# Nanobody variants against an archaeal flavodoxin-like protein

The target was an archaeal protein containing a flavodoxin-like domain, and the sequence used may represent only that domain.

Target sequence: MKVLIVYYTKYGNTEKVANLIAEGITSVDEHEVTVKNVKKIQLKKEDSYDLLLIGSPNHFGRHVGSIKKFINKLPKSQLRVNAYAVFDTYITADFEKAVKKMEEQISEVLPELTKANPGLSIKVEGTGTSKGPIVKEDLPKCQKFGIKLVQG

Starting nanobody sequence: EVQLVESGGGLVQPGGSLRLSCAASGFIIREHIMSWVRQAPGKGLEWIGRILGGGDTYYNPSLKSLVTISRDNSKNTLYLQMNSLRAEDTATYYCATYEFPLGTGKPKYYWGQGTTVTVSS

A model of the two together, with the target as the first chain:
């Protein structure tokens, strides 16, 4: 399976989630995983993937603007994907809020694209800010998510 | 610098048991997936199993009844317990891991030098 993971990160936590998901994916058979910051991806140079993962920290109950812009560009790009899933990082009571907003947006701009799995929502330590680290109980969920995505 | 060092191999009689160790330095084993792999003389690599950061274990179905993977996070050490050993279990045993270093987007693989187990009467 060929997998692309695109994320935005402010404090490094969403990047760590992306990398731990990639660890899970590569732990099962020979899969190819590419992990890219949304600020550095060039959609014109991307080809095709079996699975696209999109990750964002939660900002005020939703995903960040750079991820919103990336999702809006997907229908106009030459990037071809068979399926998608999303993940977020959150503090306090914002469980799954950015996940749900990303899924809403993807269903609007790419209604035929299959959701491979329910989104992953990962809690981050912090008071007032999501500086981290990732809550220790949530770390294994990242690797398990990656394994489940490629084992089915 | 990441280093993995296997130990505990040696000569063992058929039916015997052995515990192998993999001492890790330069990274934290509880945050990463760790694996055991073996290579019998003249054969390819055979995956034995893995342990996730949360402690869940997964095994090669053909070996599941014979092996147990565990770790001691305070010693940063991975273990492989082997029971009811047979001549066909003679092999060099390796621990392995990989990580996606922050900012790189590419996996980096690490292997130990291996420890040899010989099952012979």
């Amino acid at each position: 399976m060929k997998v692309l993971i695109v994320y935005y990160t402010k404090y490094g936590n969403t990047e760590k989630v992306a990398n731990l998901i990639a660890e899970g994916i590569t732990s099962v058979d020979e899969h190819e995983v590419t992990v890219k910051n949304v600020k550095k991806i060039q959609l014109k140079k991307e080809d095709s993937y079996d699975l696209l993962l999109i990750g964002s920290p939660n900002h005020f109950g939703r995903h960040v603007g750079s991820i919103k812009k990336f999702i809006n560009k997907l229908p106009k790009s030459q990037l071809r994907v068979n399926a998608y899933a999303v993940f977020d990082t959150y503090i306090t009571a914002d469980f799954e809020k950015a996940v749900k907003k990303m899924e809403e947006q993807i269903s609007e701009v790419l209604p035929e694209l299959t959701k491979a799995n329910p989104g992953l929502s990962i809690k981050v330590e912090g008071t007032g800010t999501s500086k981290g680290p990732i809550v220790k109980e949530d770390l294994p969920k990242c690797q398990k998510f990656g394994i489940k995505l490629v084992q089915g | 610098e990441v280093q993995l060092v296997e130990s505990g191999g040696g000569l063992v009689q058929p039916g015997g048991s052995l515990r192998l160790s993999c001492a890790a330095s330069g990274f934290i084993i509880r945050e990463h997936i760790m694996s055991w792999v073996r290579q019998a003389p003249g054969k390819g690599l055979e995956w034995i199993g893995r342990i996730l950061g949360g402690g869940d274990t997964y095994y090669n179905p053909s070996l599941k009844s014979l092996v147990t993977i565990s770790r001691d996070n305070s010693k940063n050490t991975l273990y492989l317990q082997m029971n009811s050993l047979r001549a066909e279990d003679t092999a060099t045993y390796y621990c392995a891991t990989y990580e996606f270093p922050l900012g790189t987007g590419k996996p980096k693989y690490y292997w130990g030098q291996g420890t040899t187990v010989t099952v012979s009467s």

The modelled site comprised helical target residues from Glu15 to Ser27 and from Lys136 to Ile147, the loop residue Val28, and a strand from Val33 to Val35. Numbering is sequential along each chain and follows no antibody scheme. All structures and outcomes here were computed rather than measured, so real binding may differ. Each mutant was compared with the reference, the best design up to that point.

## 1. Phe100Arg

The starting nanobody had no reliable pose, so its CDR3 residue Phe100 had no assignable partners. For Phe100Arg, the model expected binding to fall. The mutant, with a positive charge replacing an aromatic ring, also lacked a dependable pose.

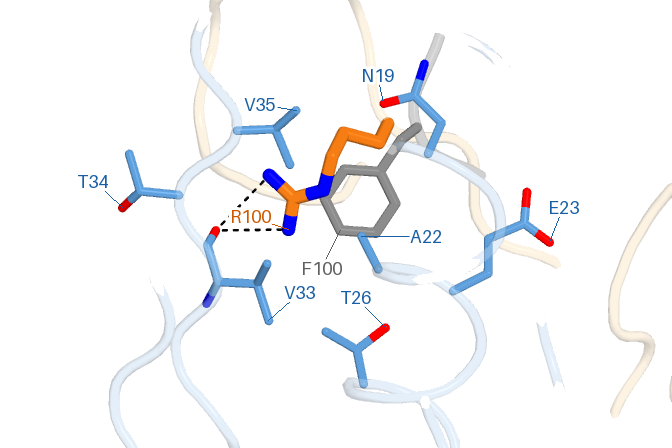
Phe100Arg, with the old side chain gray, the new one orange, and target residues including Asn19, Glu23 and Val35 blue. Dashes in these pictures mark polar contacts in a single prediction; the text goes by what most predictions agree on, which may be fewer bonds.

## 2. Arg50Ser

The contacts of binder Arg50, in CDR2, were likewise unknown. Here Arg50Ser lowered predicted binding. Serine gave up both reach and charge, but the placement stayed too uncertain to show which mattered.

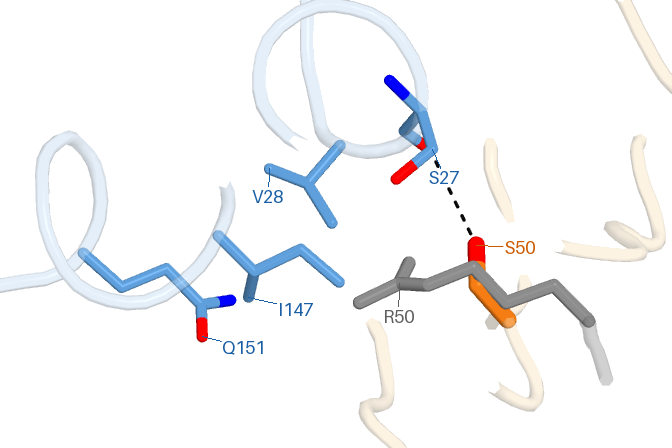
Arg50Ser, with target Ser27, Val28, Ile147 and Gln151.

## 3. Phe100Thr

Binder Phe100, its partners still undefined, was exchanged for small, polar threonine. The result was a predicted decline in binding, again without a settled pose. Since arginine had also fared worse, the ring itself may have been useful.

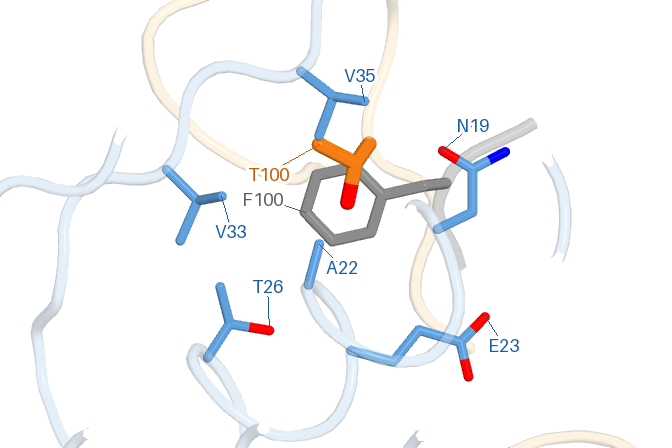
Phe100Thr, with target Asn19, Ala22, Glu23 and Thr26.

## 4. Gly54Thr

Binder Gly54, in CDR2, had no established contacts. For Gly54Thr, the model expected weaker binding. Threonine restricts backbone shapes that glycine allows, a possible cause that no trustworthy pose could confirm.

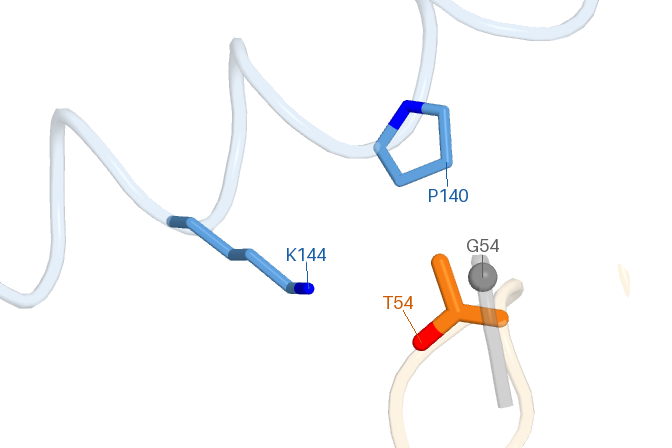
Gly54Thr, with target Pro140 and Lys144.

## 5. Arg50His

Binder Arg50, still without known partners, became a shorter, mostly neutral histidine. This change lowered predicted binding, and the pose remained unresolved. Together with serine, it suggested a preference for arginine's length or charge.

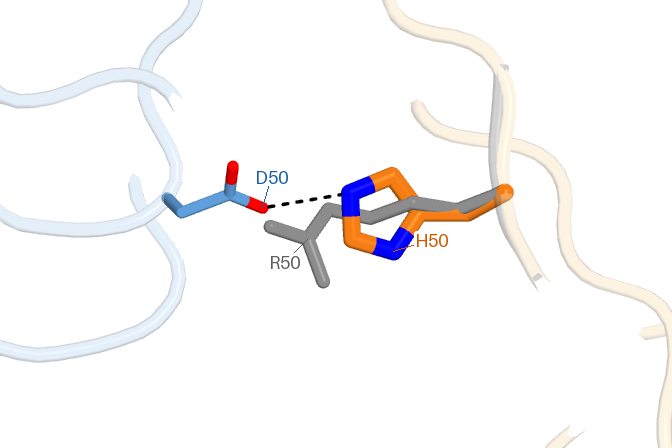
Arg50His, with the old binder laid onto the new pose and target Asp50 drawn.

## 6. Ile33Arg

Binder Ile33, in CDR1, could not be placed against the target either. Introducing Ile33Arg brought a decline in modelled binding. A compact hydrophobic side chain had become long and charged, but no reliable contacts explained the loss.

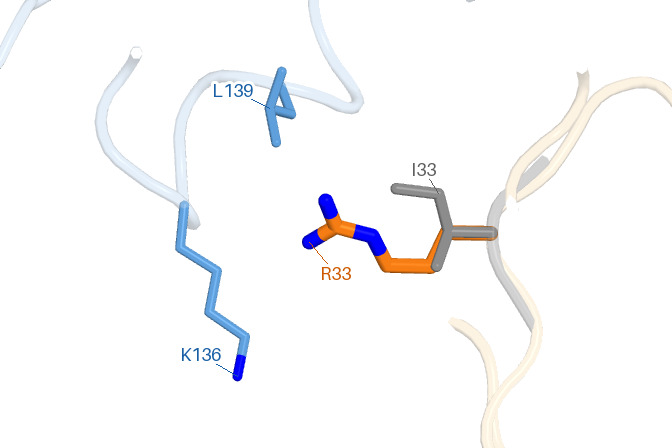
Ile33Arg, with the old binder overlaid on the new pose and target Lys136 and Leu139 drawn.

## 7. Asp56Tyr

Binder Asp56, in CDR2, had no defined partner. For Asp56Tyr, the model expected binding to fall. With the pose uncertain, lost charge and added bulk were both possible causes. The starting design remained the reference.

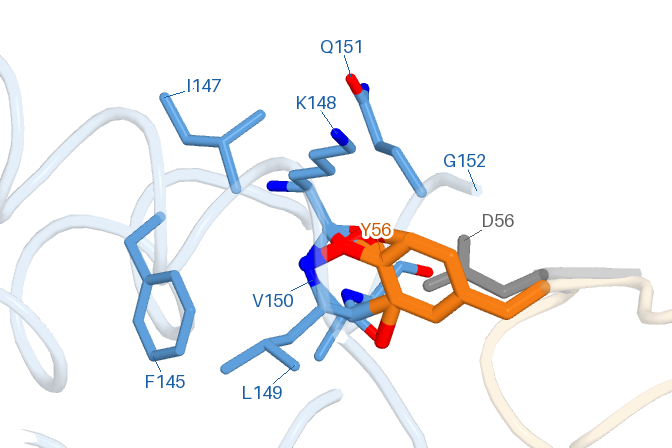
Asp56Tyr, with the old binder superimposed on the new pose and target residues including Phe145, Ile147 and Lys148.

## 8. Tyr98Met

Binder Tyr98, in CDR3, had no assignable contacts. Here Tyr98Met greatly raised predicted binding and was carried forward. The nanobody now took a defined pose, with Met98 resting against target Glu23 and Thr26. Flexible methionine probably fitted this helical surface better than the broad, rigid tyrosine ring.

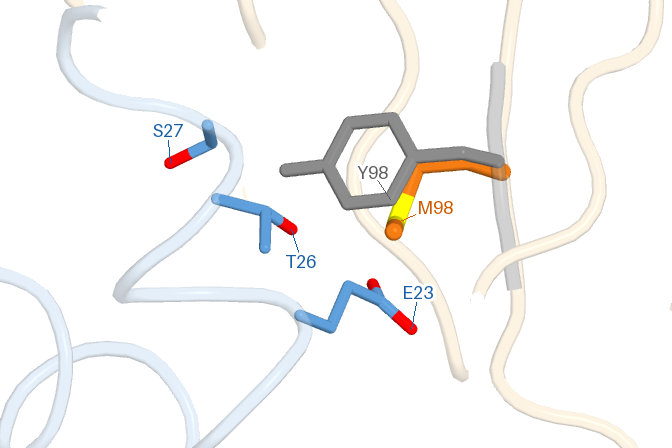
Tyr98Met, with target Glu23, Thr26 and Ser27.

## 9. Ile29Phe

In the new reference, the CDR1 residue Ile29 made no consistent contact with the target. Introducing Ile29Phe gave a predicted improvement in binding, so it joined Tyr98Met in the reference.

Phe29 made no lasting contact either. Elsewhere, binder Arg50 gained a hydrogen bond to target Ser27, while binder Leu52 and Tyr58 settled against target Lys144 and Ile147, respectively. The backbone of binder Gly53 lost its hydrogen bond to target Gln143. The benefit was presumably indirect, perhaps through a shift in the loops.

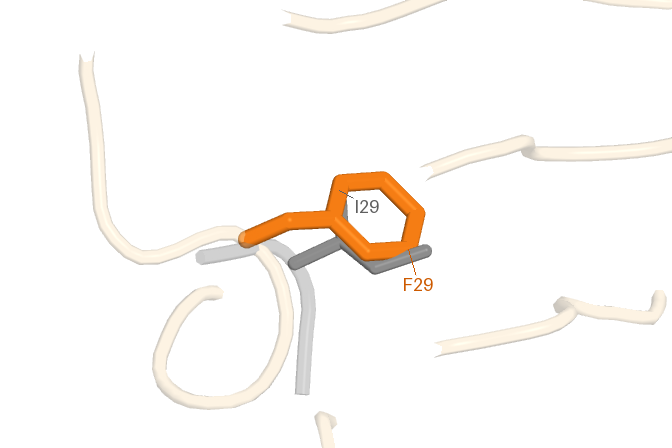
Ile29Phe, with no target residue near enough to draw.

## 10. Phe100Leu

Binder Phe100 now lay against target Asn19, Ala22, Glu23, Thr26 and Val35, and its backbone hydrogen-bonded to Asn19. For Phe100Leu, the model expected binding to fall sharply.

Leucine kept only the packing with Asn19 and Ala22. Binder Met98 lost contact with target Ser27, binder Leu102 left target Glu15, and the backbone hydrogen bond between binder Gly105 and target Val35 disappeared. Hydrophobicity alone seemed insufficient: the ring probably bridged helix and strand, consistent with the earlier declines for arginine and threonine.

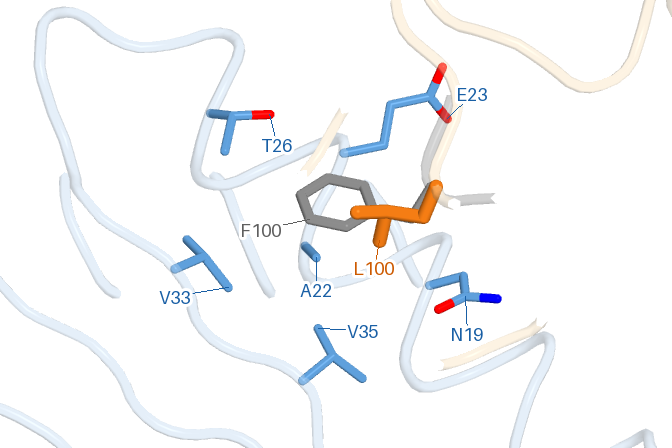
Phe100Leu, with target Asn19, Ala22, Glu23, Thr26 and Val35.

## 11. Ile33Thr

Binder Ile33 touched target Glu23, Ser27 and Gln143, and its backbone hydrogen-bonded to Glu23. Here Ile33Thr greatly lowered predicted binding, and the nanobody could no longer be placed reliably. Threonine is branched like isoleucine but smaller and polar. As arginine had also done worse, this position between the helices probably suited a nonpolar side chain.

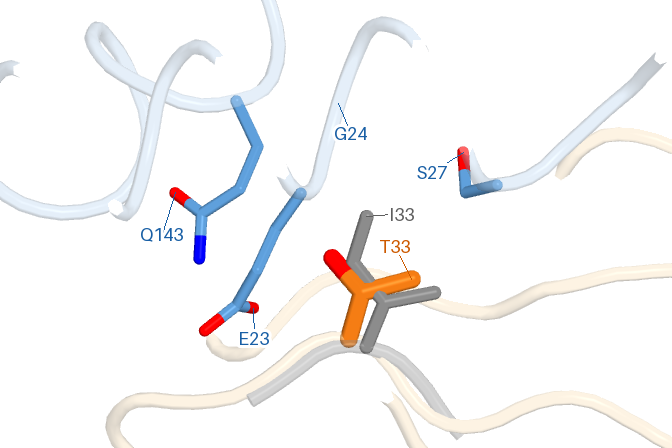
Ile33Thr, with target Glu23, Gly24, Ser27 and Gln143.

## 12. Leu52Gln

Binder Leu52, in CDR2, sat against target Gln143, Lys144 and Ile147. Introducing Leu52Gln produced a steep decline in computed binding and left no dependable pose. A polar amide was probably a poor match for Ile147 and the hydrocarbon portions of the other side chains.

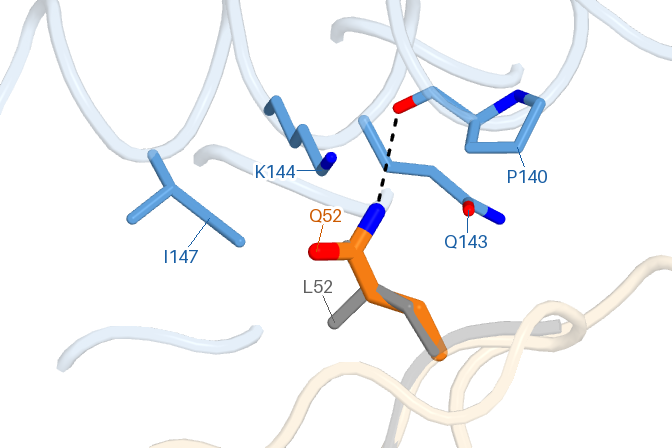
Leu52Gln, with target Pro140, Gln143, Lys144 and Ile147.

## 13. Leu102Glu

Binder Leu102, in CDR3, leaned on target Glu15. For Leu102Glu, the model expected binding to hold roughly steady, and the reference kept leucine. Glu102 still touched Glu15 despite their like charges. Its carboxylate may have pointed toward solvent while its carbon stem preserved the contact.

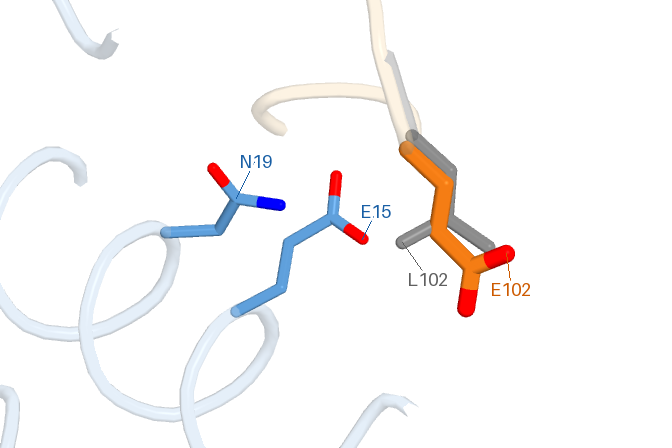
Leu102Glu, with target Glu15 and Asn19.

## 14. Met98Gly

Binder Met98 covered target Glu23, Thr26 and Ser27. Here Met98Gly lowered predicted binding substantially. Glycine only grazed Glu23, while binder Glu31 and Tyr109 lost their respective contacts with target Leu139 and Thr26. Removing the side chain likely left a gap and loosened the surrounding interface.

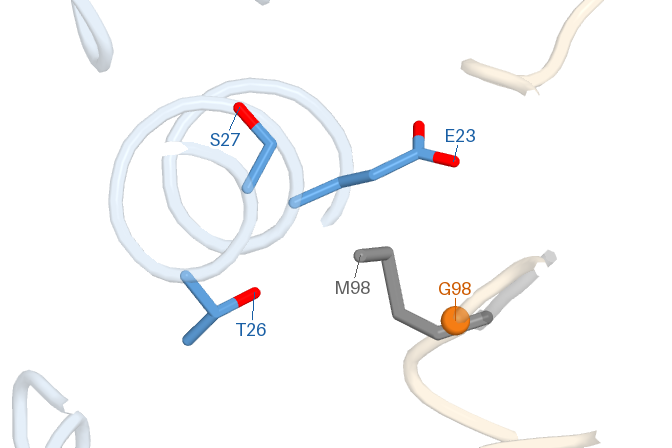
Met98Gly, with target Glu23, Thr26 and Ser27.

## 15. Met98Asn

Binder Met98, lying across the same target residues, was replaced with shorter, polar asparagine. The outcome was a large predicted decline in binding.

Asn98 hydrogen-bonded to target Thr26 but lost methionine's packing, and the Glu31 and Tyr109 contacts lost with glycine vanished again. Binder Arg50 gained contact with target Ile147 but lost its hydrogen bond to the backbone of target Ser27. The new polar bond apparently could not replace a well-filled surface. With tyrosine and glycine, this suggested a need for length and flexibility without excess bulk.

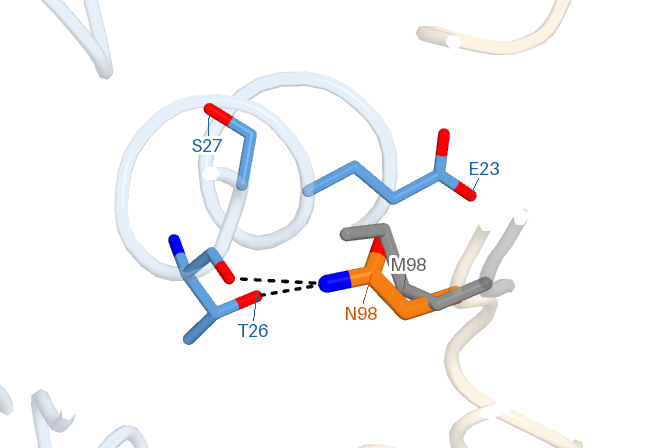
Met98Asn, with target Glu23, Thr26 and Ser27.

## The resulting design and the target's preferences

The best design was Ile29Phe/Tyr98Met. It was predicted to bind far better than the start, although its modelled interface was only moderately certain.

Final sequence: EVQLVESGGGLVQPGGSLRLSCAASGFIFREHIMSWVRQAPGKGLEWIGRILGGGDTYYNPSLKSLVTISRDNSKNTLYLQMNSLRAEDTATYYCATMEFPLGTGKPKYYWGQGTTVTVSS

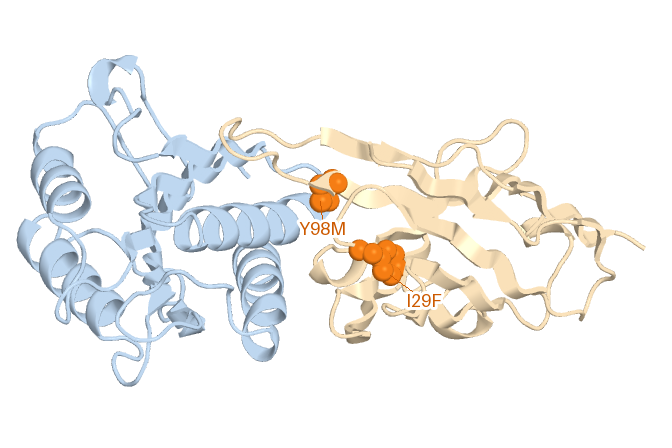
The whole final complex, with the target pale blue, the binder pale orange, and the side chains of binder Phe29 and Met98 as orange spheres.

The predictions favored nonpolar binder side chains against the target helix around Glu23: flexible methionine at 98, phenylalanine at 100 reaching to the strand, and isoleucine at 33. Leucine at 52 covered the other helix near target Ile147, and phenylalanine at 29 appeared to help indirectly.

Polar contacts surrounded this core. Binder Arg50 hydrogen-bonded to target Ser27, and binder Asp56 formed a salt bridge with target Lys144, which may explain why replacing either was disfavored. Binder Glu31 paired with target Lys16, binder His32 hydrogen-bonded to target Glu23, and the CDR3 backbone bonded to target Glu15 and Val35, though no mutant tested these directly.

Binder position 102 tolerated glutamate. Otherwise, the predictions argued against threonine at 54, tyrosine at 98, and smaller or more polar side chains at 33, 52, 98 and 100.